# Designing a helical minibinder against Csn2

How can a small helical protein grip a surface where hydrophobic side chains are mixed in with charges and exposed backbone? That was the problem posed by this site on Csn2, a type II-A CRISPR-associated protein from Bacillota. Covering nonpolar surface usually pays, but any polar group that gets covered along with it loses water and needs a new partner.

Target sequence: MIFVSHQNGIESNLITGRINALILEDSEEYTYLVETLWNQIHKIEEKLLFYGKENELLDMSKRCDIIFSPRDLSFQNSKISKKLFAYLTEQIQMSGLNDEIIKNHAELLRLMDEVKNISEYTICIEEEYSLSDILKNGGIKLVDPEGSFCEKLIDYAKINYDFLKIDVLFLVGCKAYLKESDYYHLEKWTEYQSITIVLIEKDDNRLPLGINKYIIDKDKCVIH

Starting binder, 88 residues: GREEVEESGRRLEEGRERVAALLAEGTLTLAEAERIWSEFAREINEHTRLIRENGFSLDEYRAQLRAANEELRRLGAYVDELQERARQ

Folding the sequences together gives this model.
Amino acid sequence: MIFVSHQNGIESNLITGRINALILEDSEEYTYLVETLWNQIHKIEEKLLFYGKENELLDMSKRCDIIFSPRDLSFQNSKISKKLFAYLTEQIQMSGLNDEIIKNHAELLRLMDEVKNISEYTICIEEEYSLSDILKNGGIKLVDPEGSFCEKLIDYAKINYDFLKIDVLFLVGCKAYLKESDYYHLEKWTEYQSITIVLIEKDDNRLPLGINKYIIDKDKCVIH
Amino acid sequence: GREEVEESGRRLEEGRERVAALLAEGTLTLAEAERIWSEFAREINEHTRLIRENGFSLDEYRAQLRAANEELRRLGAYVDELQERARQ
Repeated sequence: MIFVSHQNGIESNLITGRINALILEDSEEYTYLVETLWNQIHKIEEKLLFYGKENELLDMSKRCDIIFSPRDLSFQNSKISKKLFAYLTEQIQMSGLNDEIIKNHAELLRLMDEVKNISEYTICIEEEYSLSDILKNGGIKLVDPEGSFCEKLIDYAKINYDFLKIDVLFLVGCKAYLKESDYYHLEKWTEYQSITIVLIEKDDNRLPLGINKYIIDKDKCVIH
Repeated sequence: GREEVEESGRRLEEGRERVAALLAEGTLTLAEAERIWSEFAREINEHTRLIRENGFSLDEYRAQLRAANEELRRLGAYVDELQERARQ
């Protein structure tokens, strides 16, 4: 994969399914890259170019995620919830549980209709609930990842891959949360899952020597 | 050796001057500007690699590399401006 940021002077080869590092020692360069990454992943800007192995332009808003801290490793967002309920709806329809859920929901609606009879005010009840609405109102959600940062990251990345097809993770300043042994586990896992990790860091301290690195120094020179 | 690095440095400086002239003209299309940006970026990276492979310190070539990288960033800003115009 080739990652391009024209204003950072970056044209970096990233190894698919591996851990890579972009190291920007200058604070202004670092800040620009991080803000531009976030904006592009969230469809606010279109300045960065990301090419696949066949030189195809990849849509970063659909393929990439950006992570700043352990608190970002959560499934509690609308994109994941939507996919979860679609998945569960399909599983329920393929099981005997579907008929029972529909039956009990109809009984609940019948009971809610009786609430009109106890009111001196004229009220109505919205009658069209999807199975997805039933699941949401039932409080069904994915359990957030647990454990070390590395363990959380692996669980987080797997679900985001499975549900959202995210296969590139930008980790901003996250080497602070990783132990030396974590890199060996992540390297094996990234290869197995075909997920690409890109560390964004200010220096290469405490990074393994074998990680694919692209360094821009304080004088904005590319160092290989 | 040093002769190889110095020849590469002369080619890089010629490339920087060409980019500066093209920016001053201001007539590049988006496709041309992107291609020239990529070609110049690769020239800078190749020169940097050559310096290191021949055992020299990048410090010896800092002013040259800085000038080339600054020109690349000016061209990069121009590419981004052209991209924004194309979206409007």

All structures and outcomes here were computed from models of the interface, and none was measured.

The binder's second and third helices faced a site formed mainly by the target's N-terminal segment, a stretch around Lys47 and a loop near the C-terminus. Each candidate carried one mutation and was compared with the template, meaning the best design up to that point.

## 1. Arg62→Met

Arg62→Met was predicted to be very harmful, and the template stayed as it was. Arg62, on the binder's third helix, had packed against target Asp219 and formed a salt bridge with it. Methionine is similarly long and flexible but has no charge to offer a carboxylate. Losing that pairing may have been responsible, although the candidate could not be placed reliably enough to read its contacts.

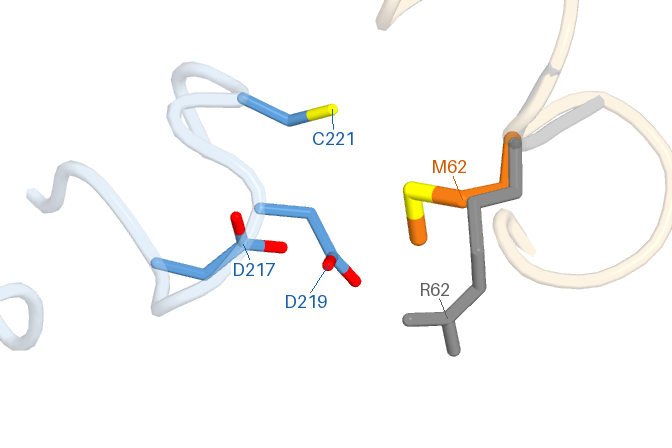
Arg62→Met laid onto the template's pose near target Asp217, Asp219 and Cys221, with the old side chain gray, the new one orange and target residues blue. In every panel, a dashed line is a polar contact in that particular model; the discussion ignores those that don't recur across predictions.

## 2. Trp37→Thr

With Trp37→Thr, predicted binding was far weaker, so the mutation was dropped. From the second helix, the tryptophan had lain across target Val4, His6, Gly9 and Glu11 and hydrogen-bonded to the His6 backbone. The model found no convincing binding mode for the threonine version. Presumably so small a side chain could replace neither the indole's broad face nor its hydrogen bond.

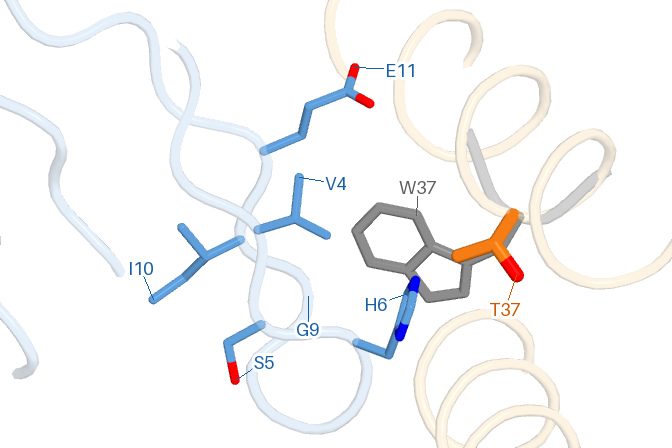
Trp37→Thr laid onto the template's pose, with target Val4 through Glu11 represented by residues 4, 5, 6, 9, 10 and 11.

## 3. Gly76→Leu

Gly76→Leu was predicted to weaken binding severely and was discarded. This third-helix glycine had only grazed target His6 and Gln7, and with leucine there the binder's placement became uncertain. A likely reading is that the helix passed too close to the target to admit a bulky side chain. A residue with little contact can still matter for the room it leaves.

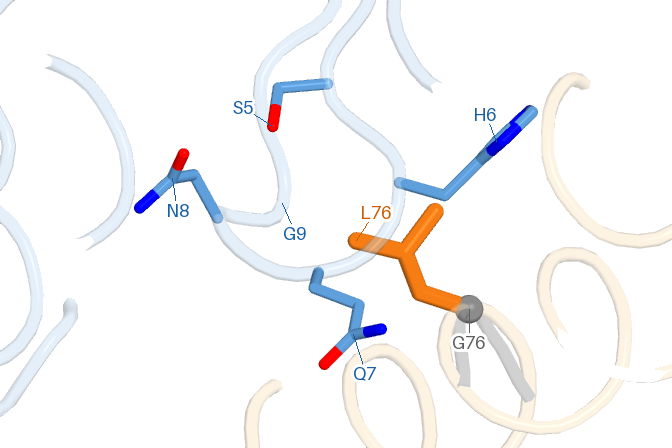
Gly76→Leu laid onto the template's pose beside target Ser5, His6, Gln7, Asn8 and Gly9.

## 4. Glu34→Gln

Glu34→Gln was predicted to be helpful, and this candidate became the template. On the second helix, the glutamate had brushed target His6 and Leu49, whereas the glutamine brushed only Leu49. Elsewhere, binder Gln83 gained a hydrogen bond to the backbone of target Glu46. A neutral amide may be easier than a carboxylate to hold beside a leucine, but such faint contacts did not establish the cause.

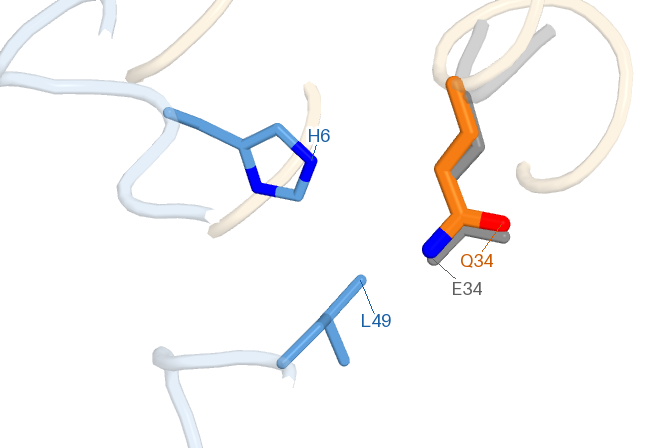
Glu34→Gln with target His6 and Leu49.

## 5. Asp80→Val

Asp80→Val left predicted binding about the same, and the template kept its aspartate. That third-helix residue had hydrogen-bonded to target His6 and Gln7 while packing against Lys47. Valine preserved only the packing, and binder Gln83 also lost its bond to the target's Glu46 backbone. Perhaps the aspartate's hydrogen bonds did little more than repay the cost of stripping water from its charge.

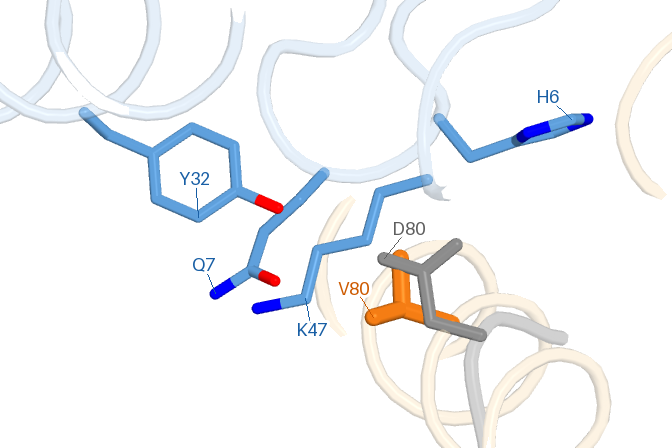
Asp80→Val among target His6, Gln7, Tyr32 and Lys47.

## 6. Ala41→Leu

Predicted binding was stronger with Ala41→Leu, which joined Gln34 in the template. The alanine, a turn along the second helix from Trp37, had made no lasting contact with the target. Leucine reached target Gly9, probably filling the space over a strand residue that has no side chain of its own.

The rest of the interface adjusted too. Binder Gln83 gained a hydrogen bond to the target's Lys47 backbone, while binder Arg62 stopped packing on Asp219 and binder Asn69 lost a hydrogen bond to the Lys220 backbone.

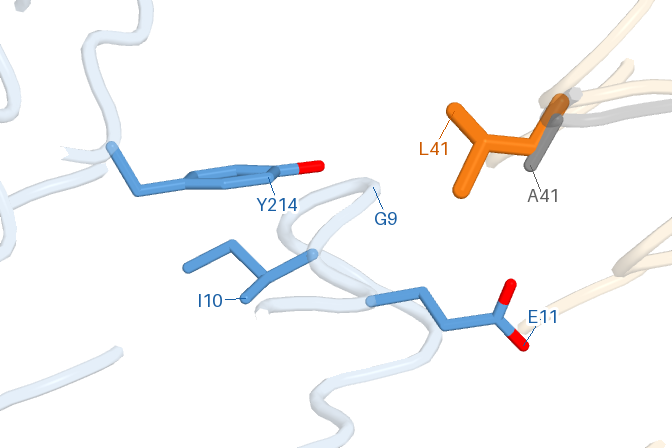
Ala41→Leu with target Gly9, Ile10, Glu11 and Tyr214.

## 7. Arg18→Glu

Arg18→Glu was predicted to be harmless, though it brought no gain and was not kept. The position lay on the first helix, and neither side chain made steady contact with the target. That separation probably explains why even a charge reversal went unnoticed.

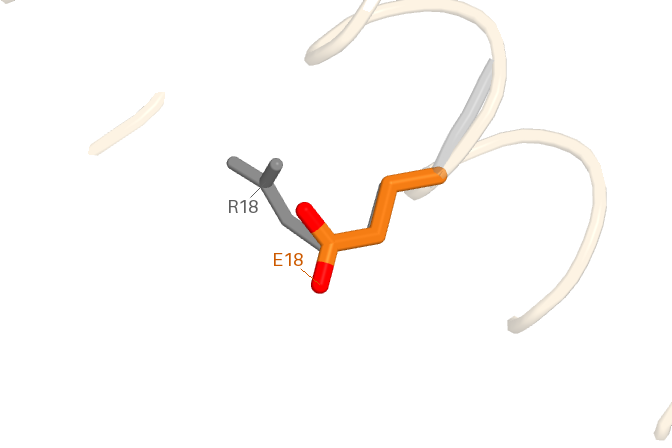
Arg18→Glu, with no target residue close enough to be drawn.

## 8. Gly15→Ala

Gly15→Ala made no appreciable difference to predicted binding, so the template was unchanged. This first-helix position had no persistent target contact before or after. Alanine generally suits a helix better than glycine does, but any benefit to the fold did not show at the interface.

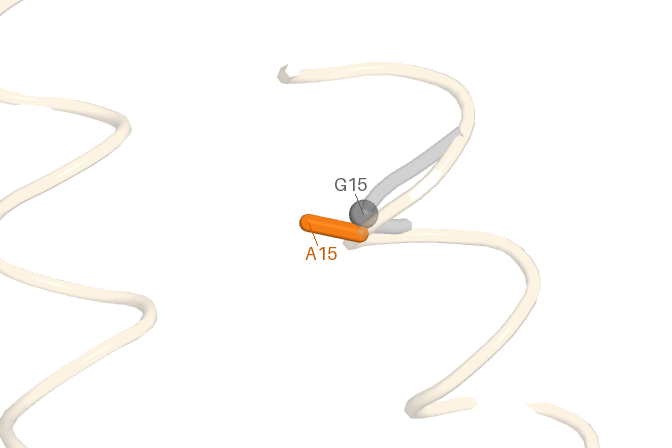
Gly15→Ala, with no target residue near enough to appear.

## 9. Val79→Leu

Val79→Leu was predicted to weaken binding and was rejected. Both side chains packed on target His6 from the third helix, so the differences lay with their neighbors. Binder Ala77 lost its packing on Gln7, Asp80 its packing on Lys47, and Gln83 its hydrogen bond to the Lys47 backbone. This suggests that the longer leucine nudged that part of the helix away from the target.

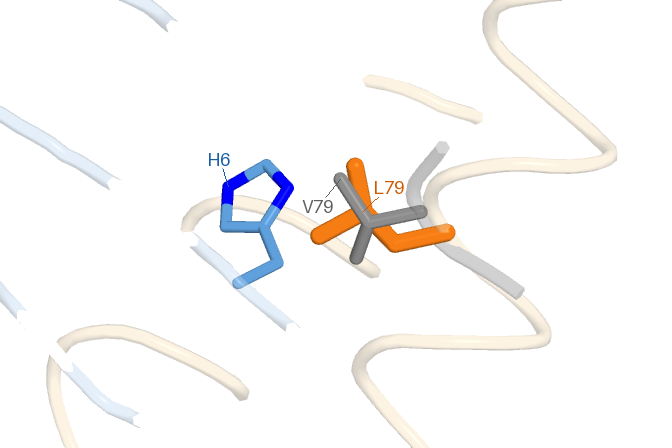
Val79→Leu against target His6.

## 10. Arg73→Phe

For Arg73→Phe, predicted binding was much weaker, and the arginine stayed. From the third helix it had formed a salt bridge with target Glu29, hydrogen-bonded to the Asn8 backbone and packed on Gln7 and Lys220, despite sharing the lysine's charge. Phenylalanine retained only the Gln7 contact, and its ring has no polar group to serve the carboxylate or the backbone.

The disturbance also spread. Binder Trp37 lost its hydrogen bond to target His6 and its packing on Glu11, and binder Ala77 came away from Gln7.

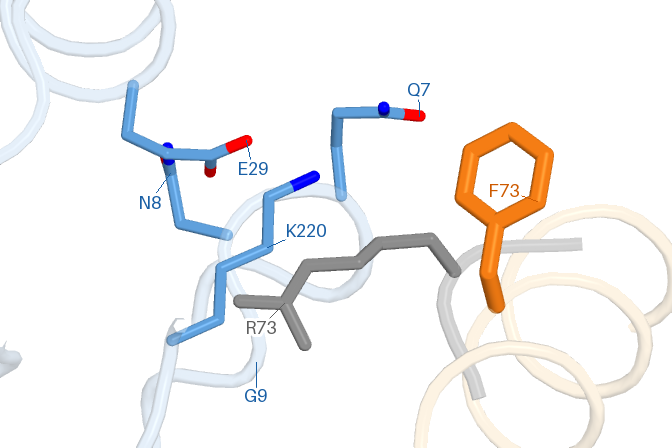
Arg73→Phe with target Gln7, Asn8, Gly9, Glu29 and Lys220.

## 11. Arg73→Gln

Arg73→Gln was predicted to be harmful and was not adopted. Glutamine can donate hydrogen bonds, yet it too kept only the packing on target Gln7. Binder Leu58 picked up a contact with target Cys221, but binder Ala77 and Asp80 lost interactions with Gln7, and Gln83 lost its bond to the Lys47 backbone. The setback was smaller than with phenylalanine. Together, the two results suggest that the position needed arginine's reach and positive charge, and that polarity alone was insufficient.

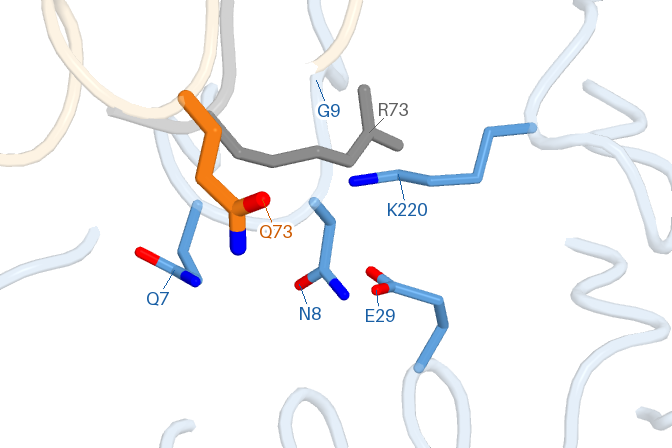
Arg73→Gln with target Gln7, Asn8, Gly9, Glu29 and Lys220.

## 12. Arg52→Val

Arg52→Val was predicted to be neutral and was not carried forward. The second-helix arginine had only skimmed Ile223 and His224 at the target's C-terminus. Valine made no steady contact, while binder Arg62 regained its packing on target Asp219. Apparently there had been little to lose at this edge of the site.

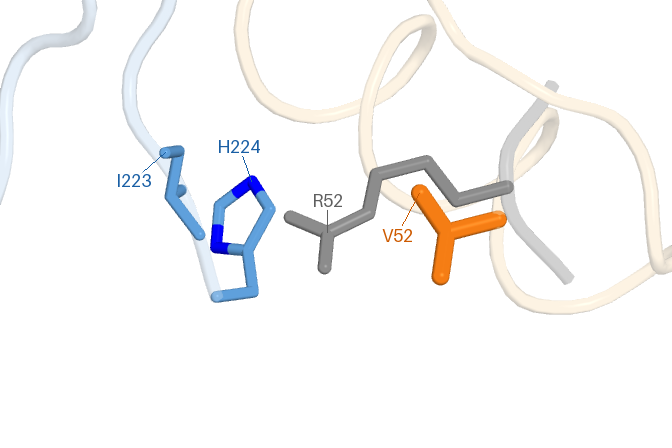
Arg52→Val near target Ile223 and His224.

## 13. Gln83→Met

Gln83→Met was predicted to strengthen binding, and it entered the template alongside Gln34 and Leu41. Late in the third helix, the glutamine had hydrogen-bonded to the backbone of target Lys47, a bond that came and went among earlier candidates. Methionine gave it up and packed against Lys47 and Leu49 instead. A lysine has a hydrocarbon stem beneath its charged tip, and with the nearby leucine this plausibly made a patch better suited to a flexible, nonpolar partner.

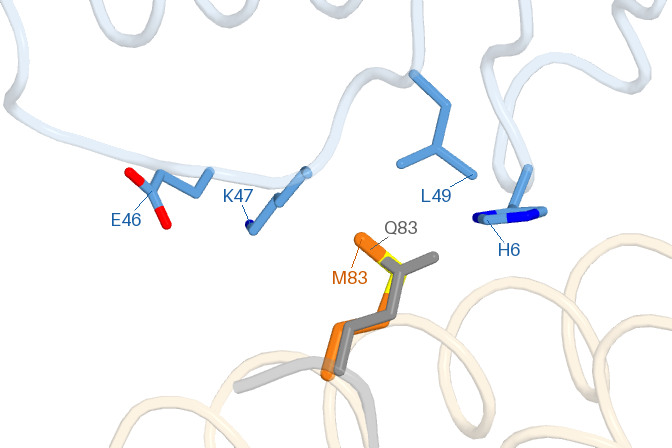
Gln83→Met with target His6, Glu46, Lys47 and Leu49.

## 14. Arg62→Ala

Arg62→Ala gave weaker predicted binding, so the template retained arginine. Alanine lost both the salt bridge and the packing with target Asp219. Binder Arg66 lost its own salt bridge to that aspartate, and binder Asn69 and Ala77 lost their packing on Lys220 and Gln7, respectively.

Since methionine had also fared poorly on an earlier template, the missing positive charge is the simplest shared explanation. Arg62 may have helped hold the helix against this loop so that its neighbors could engage.

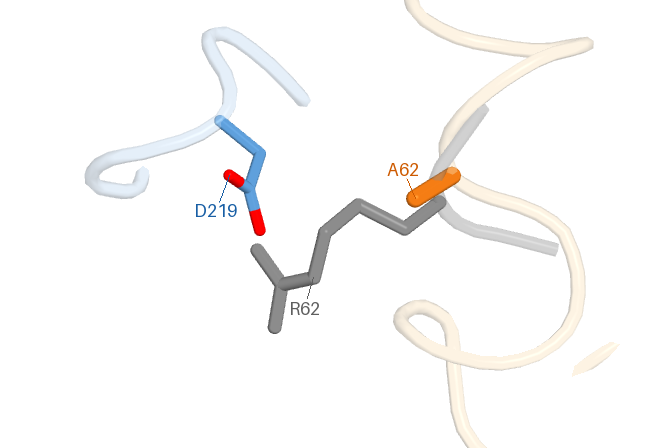
Arg62→Ala opposite target Asp219.

## 15. Arg52→Tyr

Predicted binding was essentially unchanged by Arg52→Tyr, and the mutation was set aside. The ring packed on target Ile223 and His224, which arginine had hardly reached. Binder Thr48 and the backbone of binder Arg49 also gained hydrogen bonds to His224. However, binder Arg42 lost its salt bridge to Glu11, and Ala77 its packing on Gln7. The gains and losses may have canceled, or contacts with a chain end may be worth little, which would fit the valine result as well.

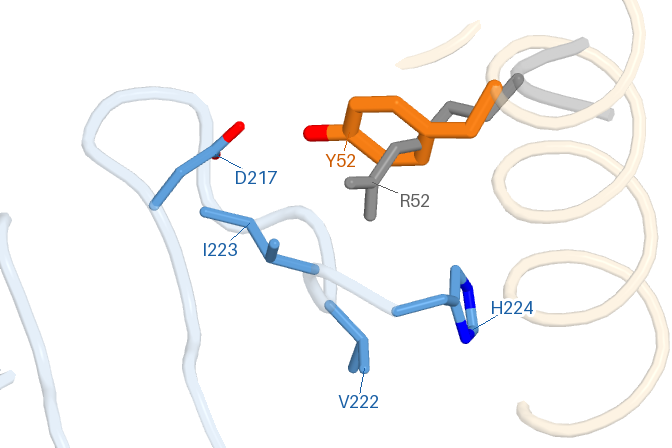
Arg52→Tyr with target Asp217, Val222, Ile223 and His224.

## 16. Leu72→Ser

Leu72→Ser was predicted to be harmless but no improvement, and leucine remained. It had made only glancing contact with target Gly9 from the third helix, and serine made none that lasted. Although leucine at binder position 41 had helped by packing on the same glycine, this one seems to have been too peripheral to contribute much.

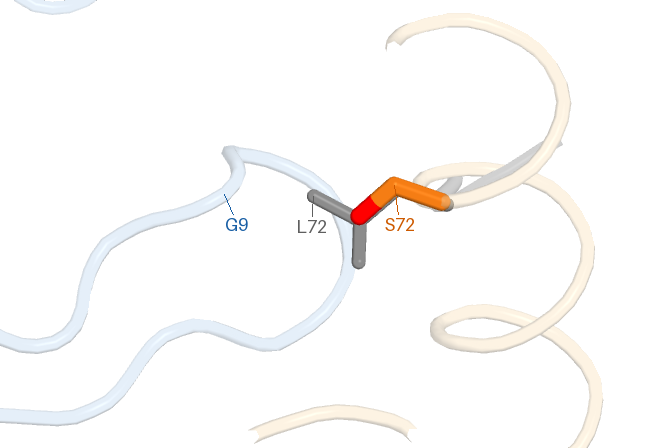
Leu72→Ser near target Gly9.

## 17. Asp80→Val

Asp80→Val, now on the template containing Leu41 and Met83, had no clear effect on predicted binding and was left out. As before, valine packed on target Lys47 without the hydrogen bonds to His6 and Gln7. This time binder Leu41 also lost its packing on Gly9, Arg42 its salt bridge to Glu11, and Arg73 its packing on Gln7. The contacts did not explain why these losses cost so little, but the outcome held on both templates.

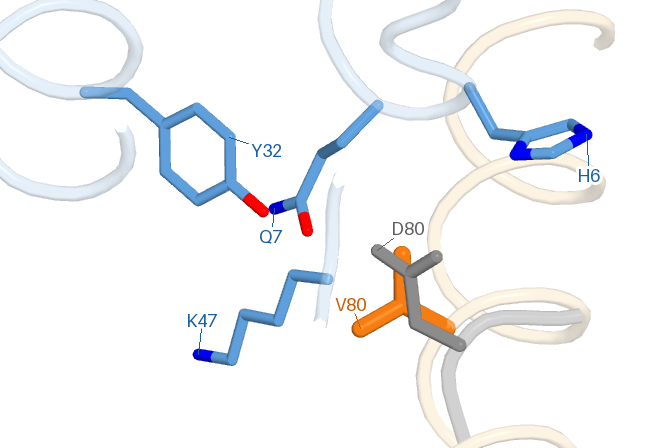
Asp80→Val on the later template, with target His6, Gln7, Tyr32 and Lys47.

## The final design and what Csn2 asks of a binder

The best design was the one from candidate 13, carrying Glu34→Gln + Ala41→Leu + Gln83→Met. Its predicted binding was far stronger than that of the starting binder, and its interface was modelled with confidence.

Final sequence: GREEVEESGRRLEEGRERVAALLAEGTLTLAEAQRIWSEFLREINEHTRLIRENGFSLDEYRAQLRAANEELRRLGAYVDELMERARQ

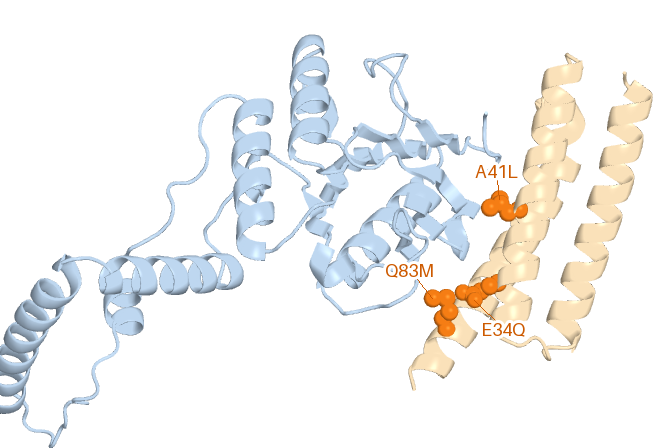
The final complex, with the target pale blue, the binder pale orange and the side chains that differ from the start shown as orange spheres.

The predictions favored hydrophobic cover over the target's N-terminal segment. Binder Trp37 supplied a broad ring and a hydrogen bond to the His6 backbone, and Leu41 packed on target Gly9 and Glu11 in the final model. They also favored a flexible nonpolar side chain at binder position 83, against target Lys47 and Leu49, and neutral glutamine over glutamate at position 34.

Long, positive side chains were preferred opposite two of the target's acids: binder Arg62 at Asp219, and Arg73 at Glu29 and the Asn8 backbone. Binder Arg42 and Arg66 formed further salt bridges, to Glu11 and Asp219, but were never mutated themselves. Binder positions 15, 18, 52, 72 and 80 tolerated the substitutions tried without benefiting from them.

The changes to avoid, according to these predictions, were shrinking Trp37, removing the charge of Arg62 or Arg73, and adding bulk at Gly76 or Val79, where the third helix ran close to target His6.